The starting design, a 93-residue minibinder, lay with its third and fourth helices against a largely helical surface of the target, an HTH arsR-type domain-containing protein.

Target sequence: MSFNEAFKAIADPTRRKILTLLRAGELTAGEIASHFAMQKPSVSHHLKILKQADLVQDRREGQHIYYSLNTTVFQDLLRWFYDFVEKGEGHDER

Starting binder sequence: DENDKVINISEMSDKDLKKIVKKIFKSKDFAKQKYSKKDKKRMEKLAVKLLKLMREEAKKDPEGEGVTIATIKWIILVVVPIILEIIKAQEAQ

Backbone model:
Amino acid sequence: MSFNEAFKAIADPTRRKILTLLRAGELTAGEIASHFAMQKPSVSHHLKILKQADLVQDRREGQHIYYSLNTTVFQDLLRWFYDFVEKGEGHDER
Amino acid sequence: DENDKVINISEMSDKDLKKIVKKIFKSKDFAKQKYSKKDKKRMEKLAVKLLKLMREEAKKDPEGEGVTIATIKWIILVVVPIILEIIKAQEAQ
């Protein structure tokens, strides 16, 4: 797993704000756009980048696409943290 | 202004990373989030480890421009608490 793309994706303040909005639940591109002074095509560009970095996932329901946080990336971070703790500071941490 | 400052995290020592984390955890933005001393210590450790991951990833892109303070603060104030809550939920199982 490469975290490099995820870290590059969150370097943009708009994408960070999108991720923060999605903590409360899934949203359409239109709903996300309503939180910014930008149009849906610009929001879709940011969502494409976030999706390519595996930070968000989408699902189609009817004519709408809903975006949510991708739980896989958080599970990968947890795995990394547990591996790091066991190899670095595991049982000898005081 | 301070939030726009770029840090070249790939060149930072572990001591430098720990200083950044402590400075953010003393900030007013963190004080608004009511965490116990135990949770704060856990989040500081998680934050240092996440910055170490970012450092290793930044070394893979030597032409990168670094990371802003705003990005680091967002990670520590948003991502680290999410990870801690997941860990706590798993411990409660």

Binder helix 3 covered the target's aromatic Phe3, Phe7, Trp80, Phe81 and Phe84, while helix 4 ran from target Ile10 and Arg16 to Phe74 and Leu78. All structures and binding effects described here, however plausible, were computed rather than measured.

In round 1, I87L in the binder left predicted binding about as it was. Ile87, on helix 4, had rested against target Leu78. The variant could not be placed reliably, so the contacts of its leucine were unknown, and the starting sequence remained the working design.

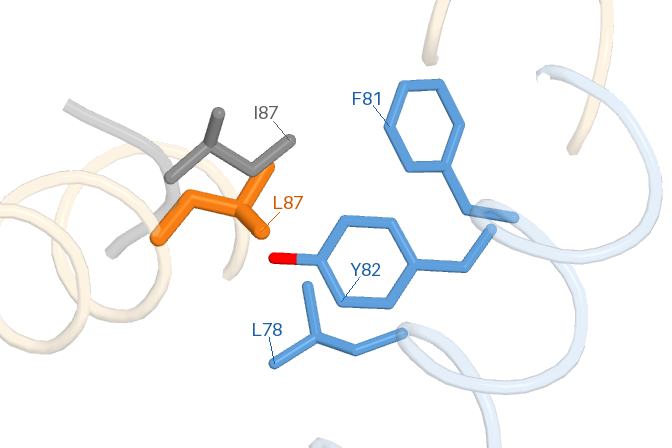
I87L with target Leu78, Phe81 and Tyr82; close-ups show the old side chain in gray, the new one in orange and target residues in blue. These views use one predicted model apiece and draw its polar contacts as dashes; the text follows the consensus of the predictions, so the two can differ.

In round 2, the E57R variant underperformed the working design in predicted binding. Glu57, on helix 3, had touched target Phe3, Asn4 and Phe7 and hydrogen-bonded to the Asn4 backbone. No dependable pose emerged, but an arginine side chain cannot accept such a bond, which may explain the loss.

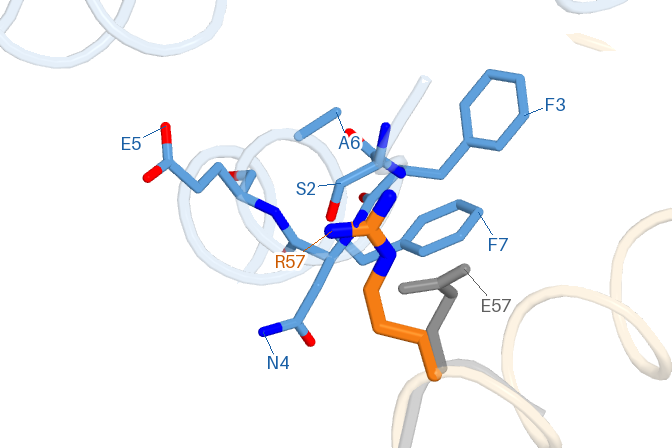
E57R, overlaid on the earlier pose, with target Phe3, Asn4 and Phe7.

With I83R in round 3, the modelled interaction was disfavoured. Ile83, on helix 4, had sat among target Phe74, Leu77 and Phe81. The variant's placement was uncertain, although burying a charge in this nonpolar patch would probably be costly.

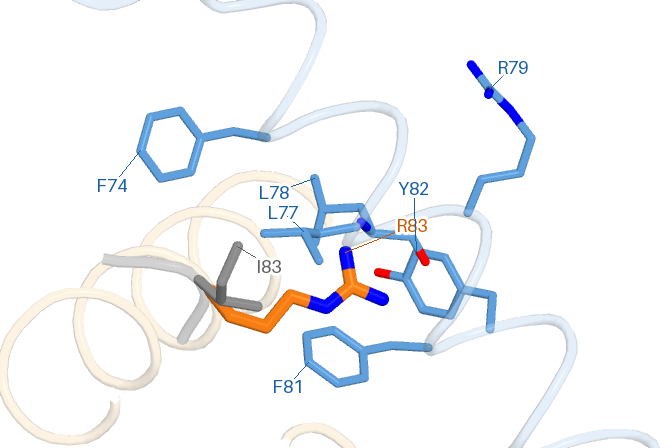
I83R, overlaid on the earlier pose, with target Phe74, Leu77 and Phe81.

After I83M in round 4, predicted affinity was higher. Methionine kept contact with target Leu77 and Phe81 and exchanged Phe74 for Leu78, while binder Asp61 lost its salt bridge to target Lys8. The longer, flexible side chain may have fitted the hydrophobic patch better than branched isoleucine. The mutation was carried forward.

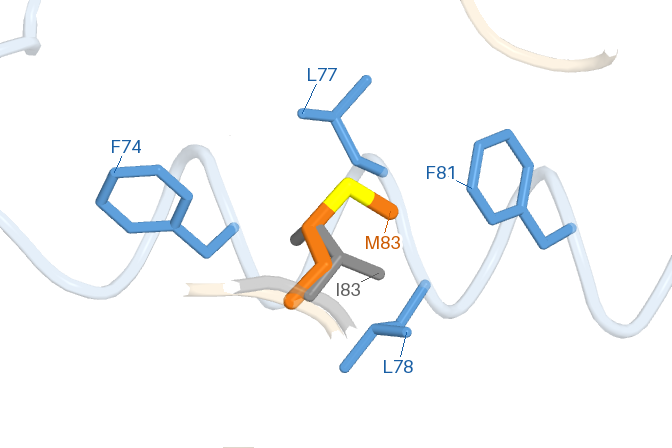
I83M with target Phe74, Leu77, Leu78 and Phe81.

In round 5, A70Y was very harmful to computed binding. Ala70, on helix 4, had only grazed target Arg16. No reliable complex was obtained, so crowding by the much larger tyrosine ring remained only a possible cause.

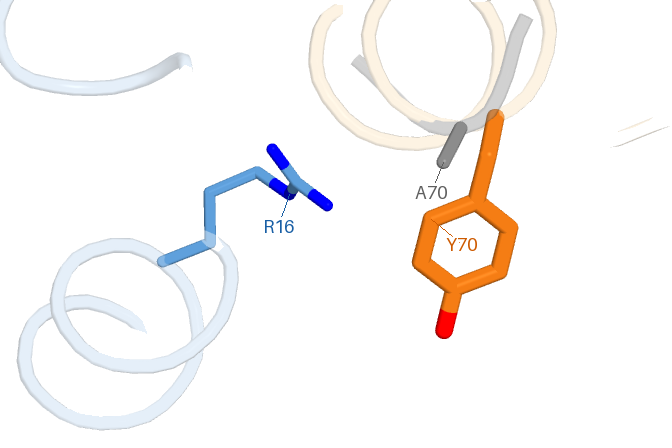
A70Y, overlaid on the earlier pose, with target Arg16.

In round 6, L53I greatly weakened predicted binding. Leu53, on helix 3, had nestled against target Phe3, Phe7 and Trp80, and the variant gave no trustworthy pose. Isoleucine matches leucine in size but branches nearer the backbone, which suggested that shape mattered at this position.

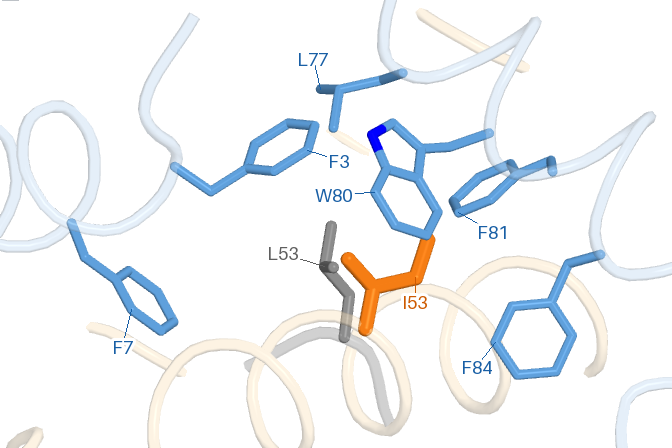
L53I with target Phe3, Phe7 and Trp80.

The G64L variant of round 7 far outperformed the working design in modelled binding. Gly64, in a binder loop, had made no steady contact, whereas leucine lay against target Asn4, Phe7 and Lys8. Binder Asp61 regained its salt bridge to Lys8 and hydrogen-bonded to Asn4, and binder Glu57 shifted from target Phe3 to Asn4. Leucine probably extended the nonpolar cover over Phe7 and may also have steadied the loop. It was retained.

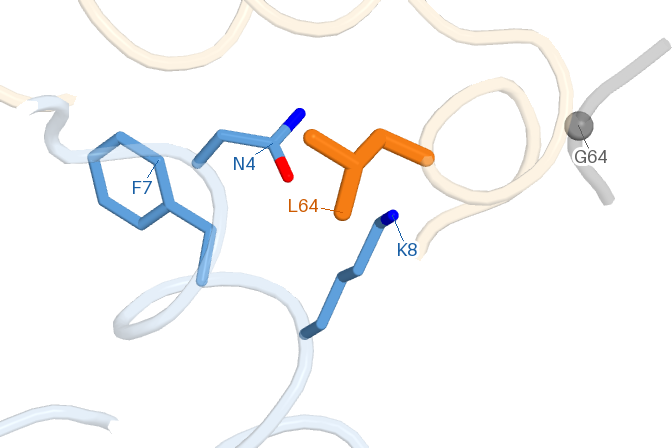
G64L, with the old binder overlaid on the new pose, beside target Asn4, Phe7 and Lys8.

With M83V in round 8, the predicted interaction was disfavoured. In the working design, Met83 spanned target Phe74, Leu77, Leu78 and Phe81. Valine reached only Leu77 and Phe81, and binder Ile86 lost contact with target Gln75. The short, branched side chain apparently underfilled the patch, and methionine stayed.

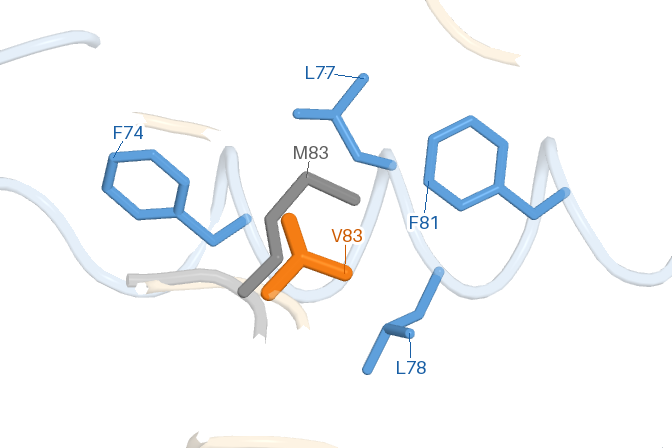
M83V with target Phe74, Leu77, Leu78 and Phe81.

After L53P in round 9, computed affinity was much lower. Leu53 had been in contact with target Phe3 and Phe7, but the proline variant could not be positioned with confidence. Proline lacks the backbone hydrogen that helical bonding requires, so it may have distorted helix 3 as well as removing the leucine's packing.

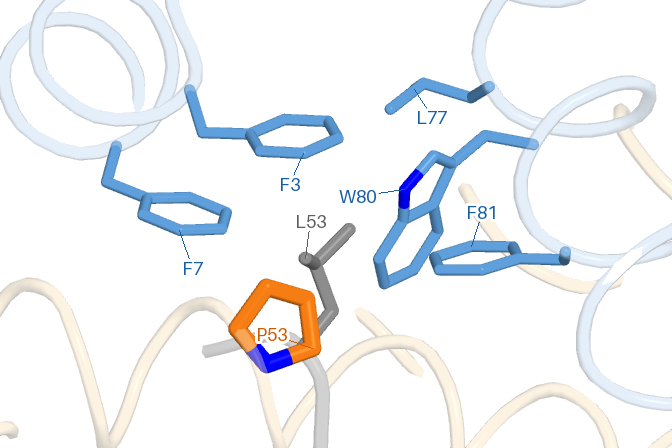
L53P with target Phe3, Phe7 and Trp80.

In round 10, L53F was strongly detrimental to predicted binding. Phenylalanine preserved the contacts with target Phe3 and Phe7 and added Leu77 and Phe81, while binder Glu57 lost its packing against target Asn4. These changes did not explain so large a drop, though the rigid ring may have fitted poorly among the target's aromatics.

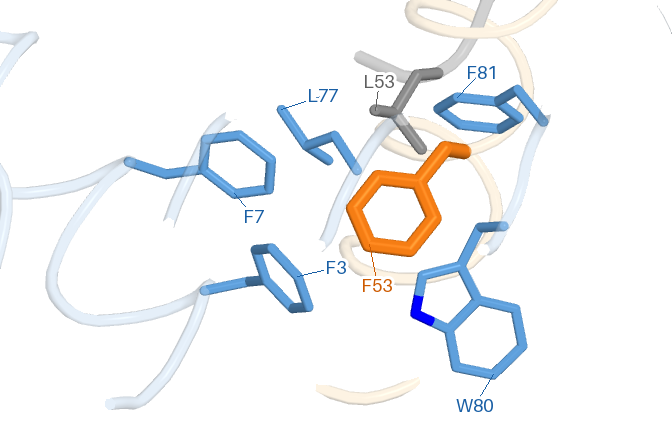
L53F with target Phe3, Phe7, Leu77 and Phe81.

In round 11, W74Y sharply weakened modelled binding. Trp74, on helix 4, had lain across target Ile10, Arg16 and Leu19, hydrogen-bonding to Thr20 and the Arg16 backbone. Tyrosine kept those bonds and the Arg16 packing but lost Ile10 and Leu19. Although binder Leu50 gained contact with target Phe7, this apparently could not replace the nonpolar coverage of the broader indole ring.

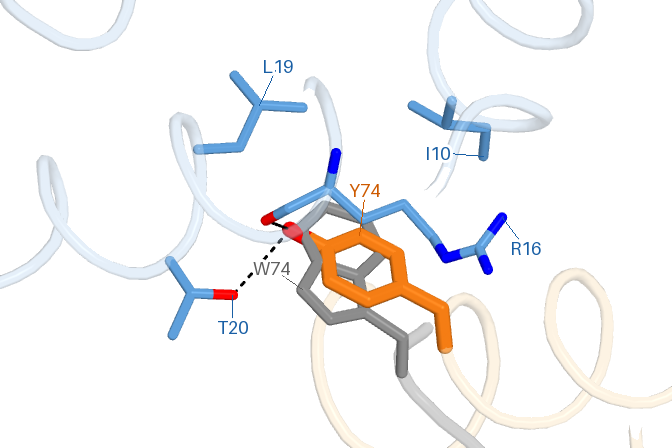
W74Y with target Ile10, Arg16, Leu19 and Thr20.

In round 12, L53I, now made alongside Met83 and Leu64, fell far below the working design in predicted binding. Isoleucine touched target Phe3 and Phe7, as leucine had, and also Trp80 and Phe81, while binder Ile86 lost target Gln75. The contacts offered no clear cause. Isoleucine's different shape and lower helix preference were possible factors.

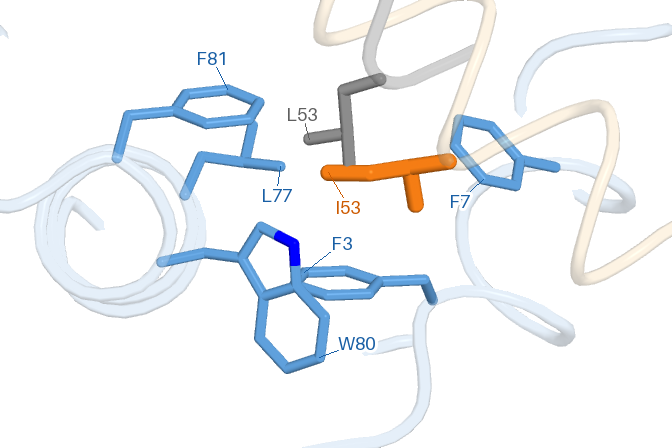
L53I with target Phe3, Phe7, Trp80 and Phe81.

With I87L in round 13, the computed interaction was favoured. Both isoleucine and leucine rested on target Leu78, so the contacts did not account for the gain. The same mutation had made little difference in round 1, suggesting that its effect depended on the rest of the binder. Leu87 joined the working design.

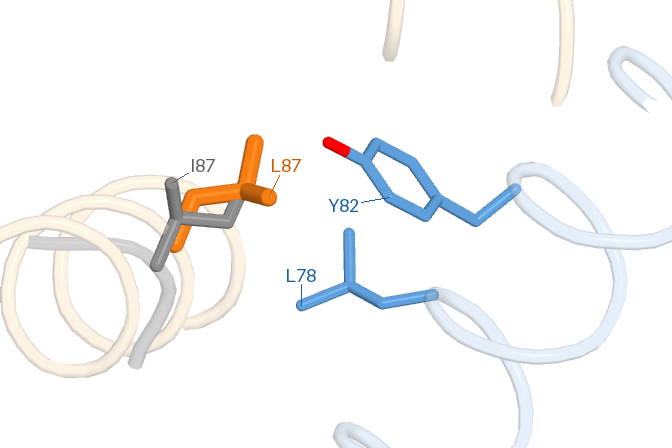
I87L with target Leu78 and Tyr82.

After K49G/K52Y in round 14, predicted affinity was higher. On helix 3, Lys49 had leaned on target Phe81, whereas glycine only brushed Trp80 and Phe81. Lys52 had lacked a steady partner, and tyrosine packed against target Phe84. Binder Leu46 gained contact with Phe81 as binder Leu50, Leu53 and Met83 lost it, and binder Asp14 came near the like-charged target Glu89. The new aromatic pairing may have helped, but neither mutation was tested alone, so neither could be credited. Both were carried forward.

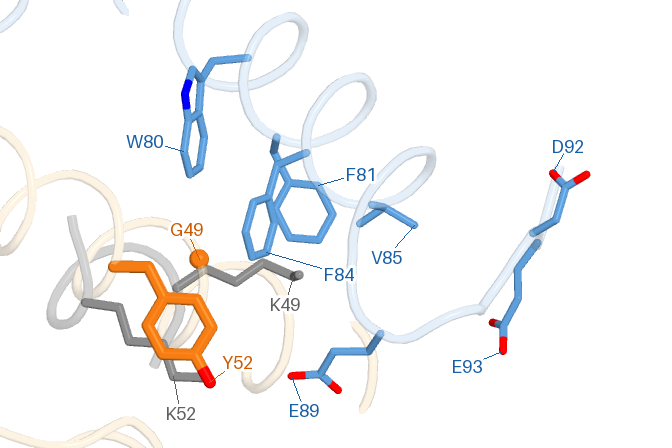
K49G/K52Y with target Trp80, Phe81, Phe84 and Glu89.

In round 15, L53A/V78W was very harmful to modelled binding. Alanine kept leucine's contacts with target Phe7 and Trp80 but lost Phe3. Val78, on helix 4, had scarcely reached target Thr20 and Arg23, whereas tryptophan met Leu19, Arg23, Leu69 and Phe74. Binder Thr71 lost its packing against target Ile10 and its hydrogen bond to Arg16, and binder Trp74 lost its bond to the Arg16 backbone. A gap left by alanine, displacement by the bulky tryptophan, or both could have been responsible.

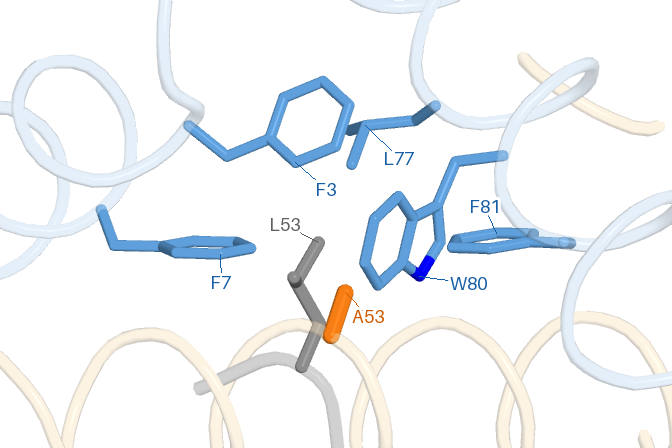
L53A with target Phe3, Phe7 and Trp80.

In round 16, E63K left predicted binding essentially unchanged. Glu63, in the binder loop, had packed against target Lys8 and formed a salt bridge with it, whereas lysine made only glancing contact. Binder Asp14 also no longer lay close to target Glu89. The lost attraction and relieved repulsion may have offset each other, or both may have been minor. The mutation was not kept.

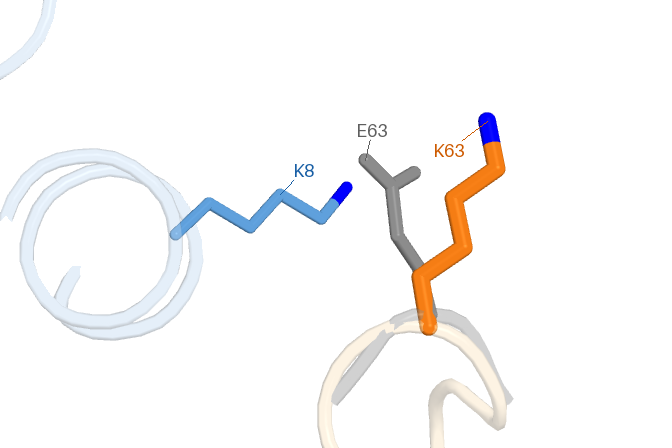
E63K with target Lys8.

The best design overall carried K49G/K52Y/G64L/I83M/I87L. It ranked far above the start in predicted binding, and its interface was modelled with confidence.

Final binder sequence: DENDKVINISEMSDKDLKKIVKKIFKSKDFAKQKYSKKDKKRMEKLAVGLLYLMREEAKKDPELEGVTIATIKWIILVVVPIMLEILKAQEAQ

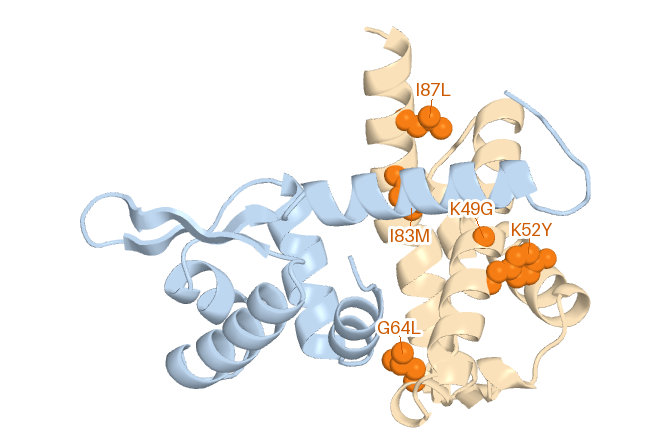
The final complex, with the target in pale blue, the binder in pale orange and side chains that differ from the start as orange spheres.

Taken together, the predictions favoured a binder that covered this target's nonpolar surface with closely fitting side chains. On helix 3, they preferred leucine at position 53, against target Phe3, Phe7 and Trp80, and Gly49 with Tyr52 as a pair, the tyrosine meeting target Phe84. In the loop, they favoured Leu64 against target Asn4, Phe7 and Lys8, while the charge at binder position 63 mattered little. On helix 4, they favoured Trp74 for combining hydrogen bonds with coverage of target Ile10 and Leu19, a long, flexible Met83 against target Leu77 and Leu78, and, in the improved background, Leu87 against target Leu78 and Tyr82. They disfavoured isoleucine, phenylalanine or proline at binder position 53, arginine at 57 or 83, valine at 83, tyrosine at 70 or 74, and the L53A/V78W combination.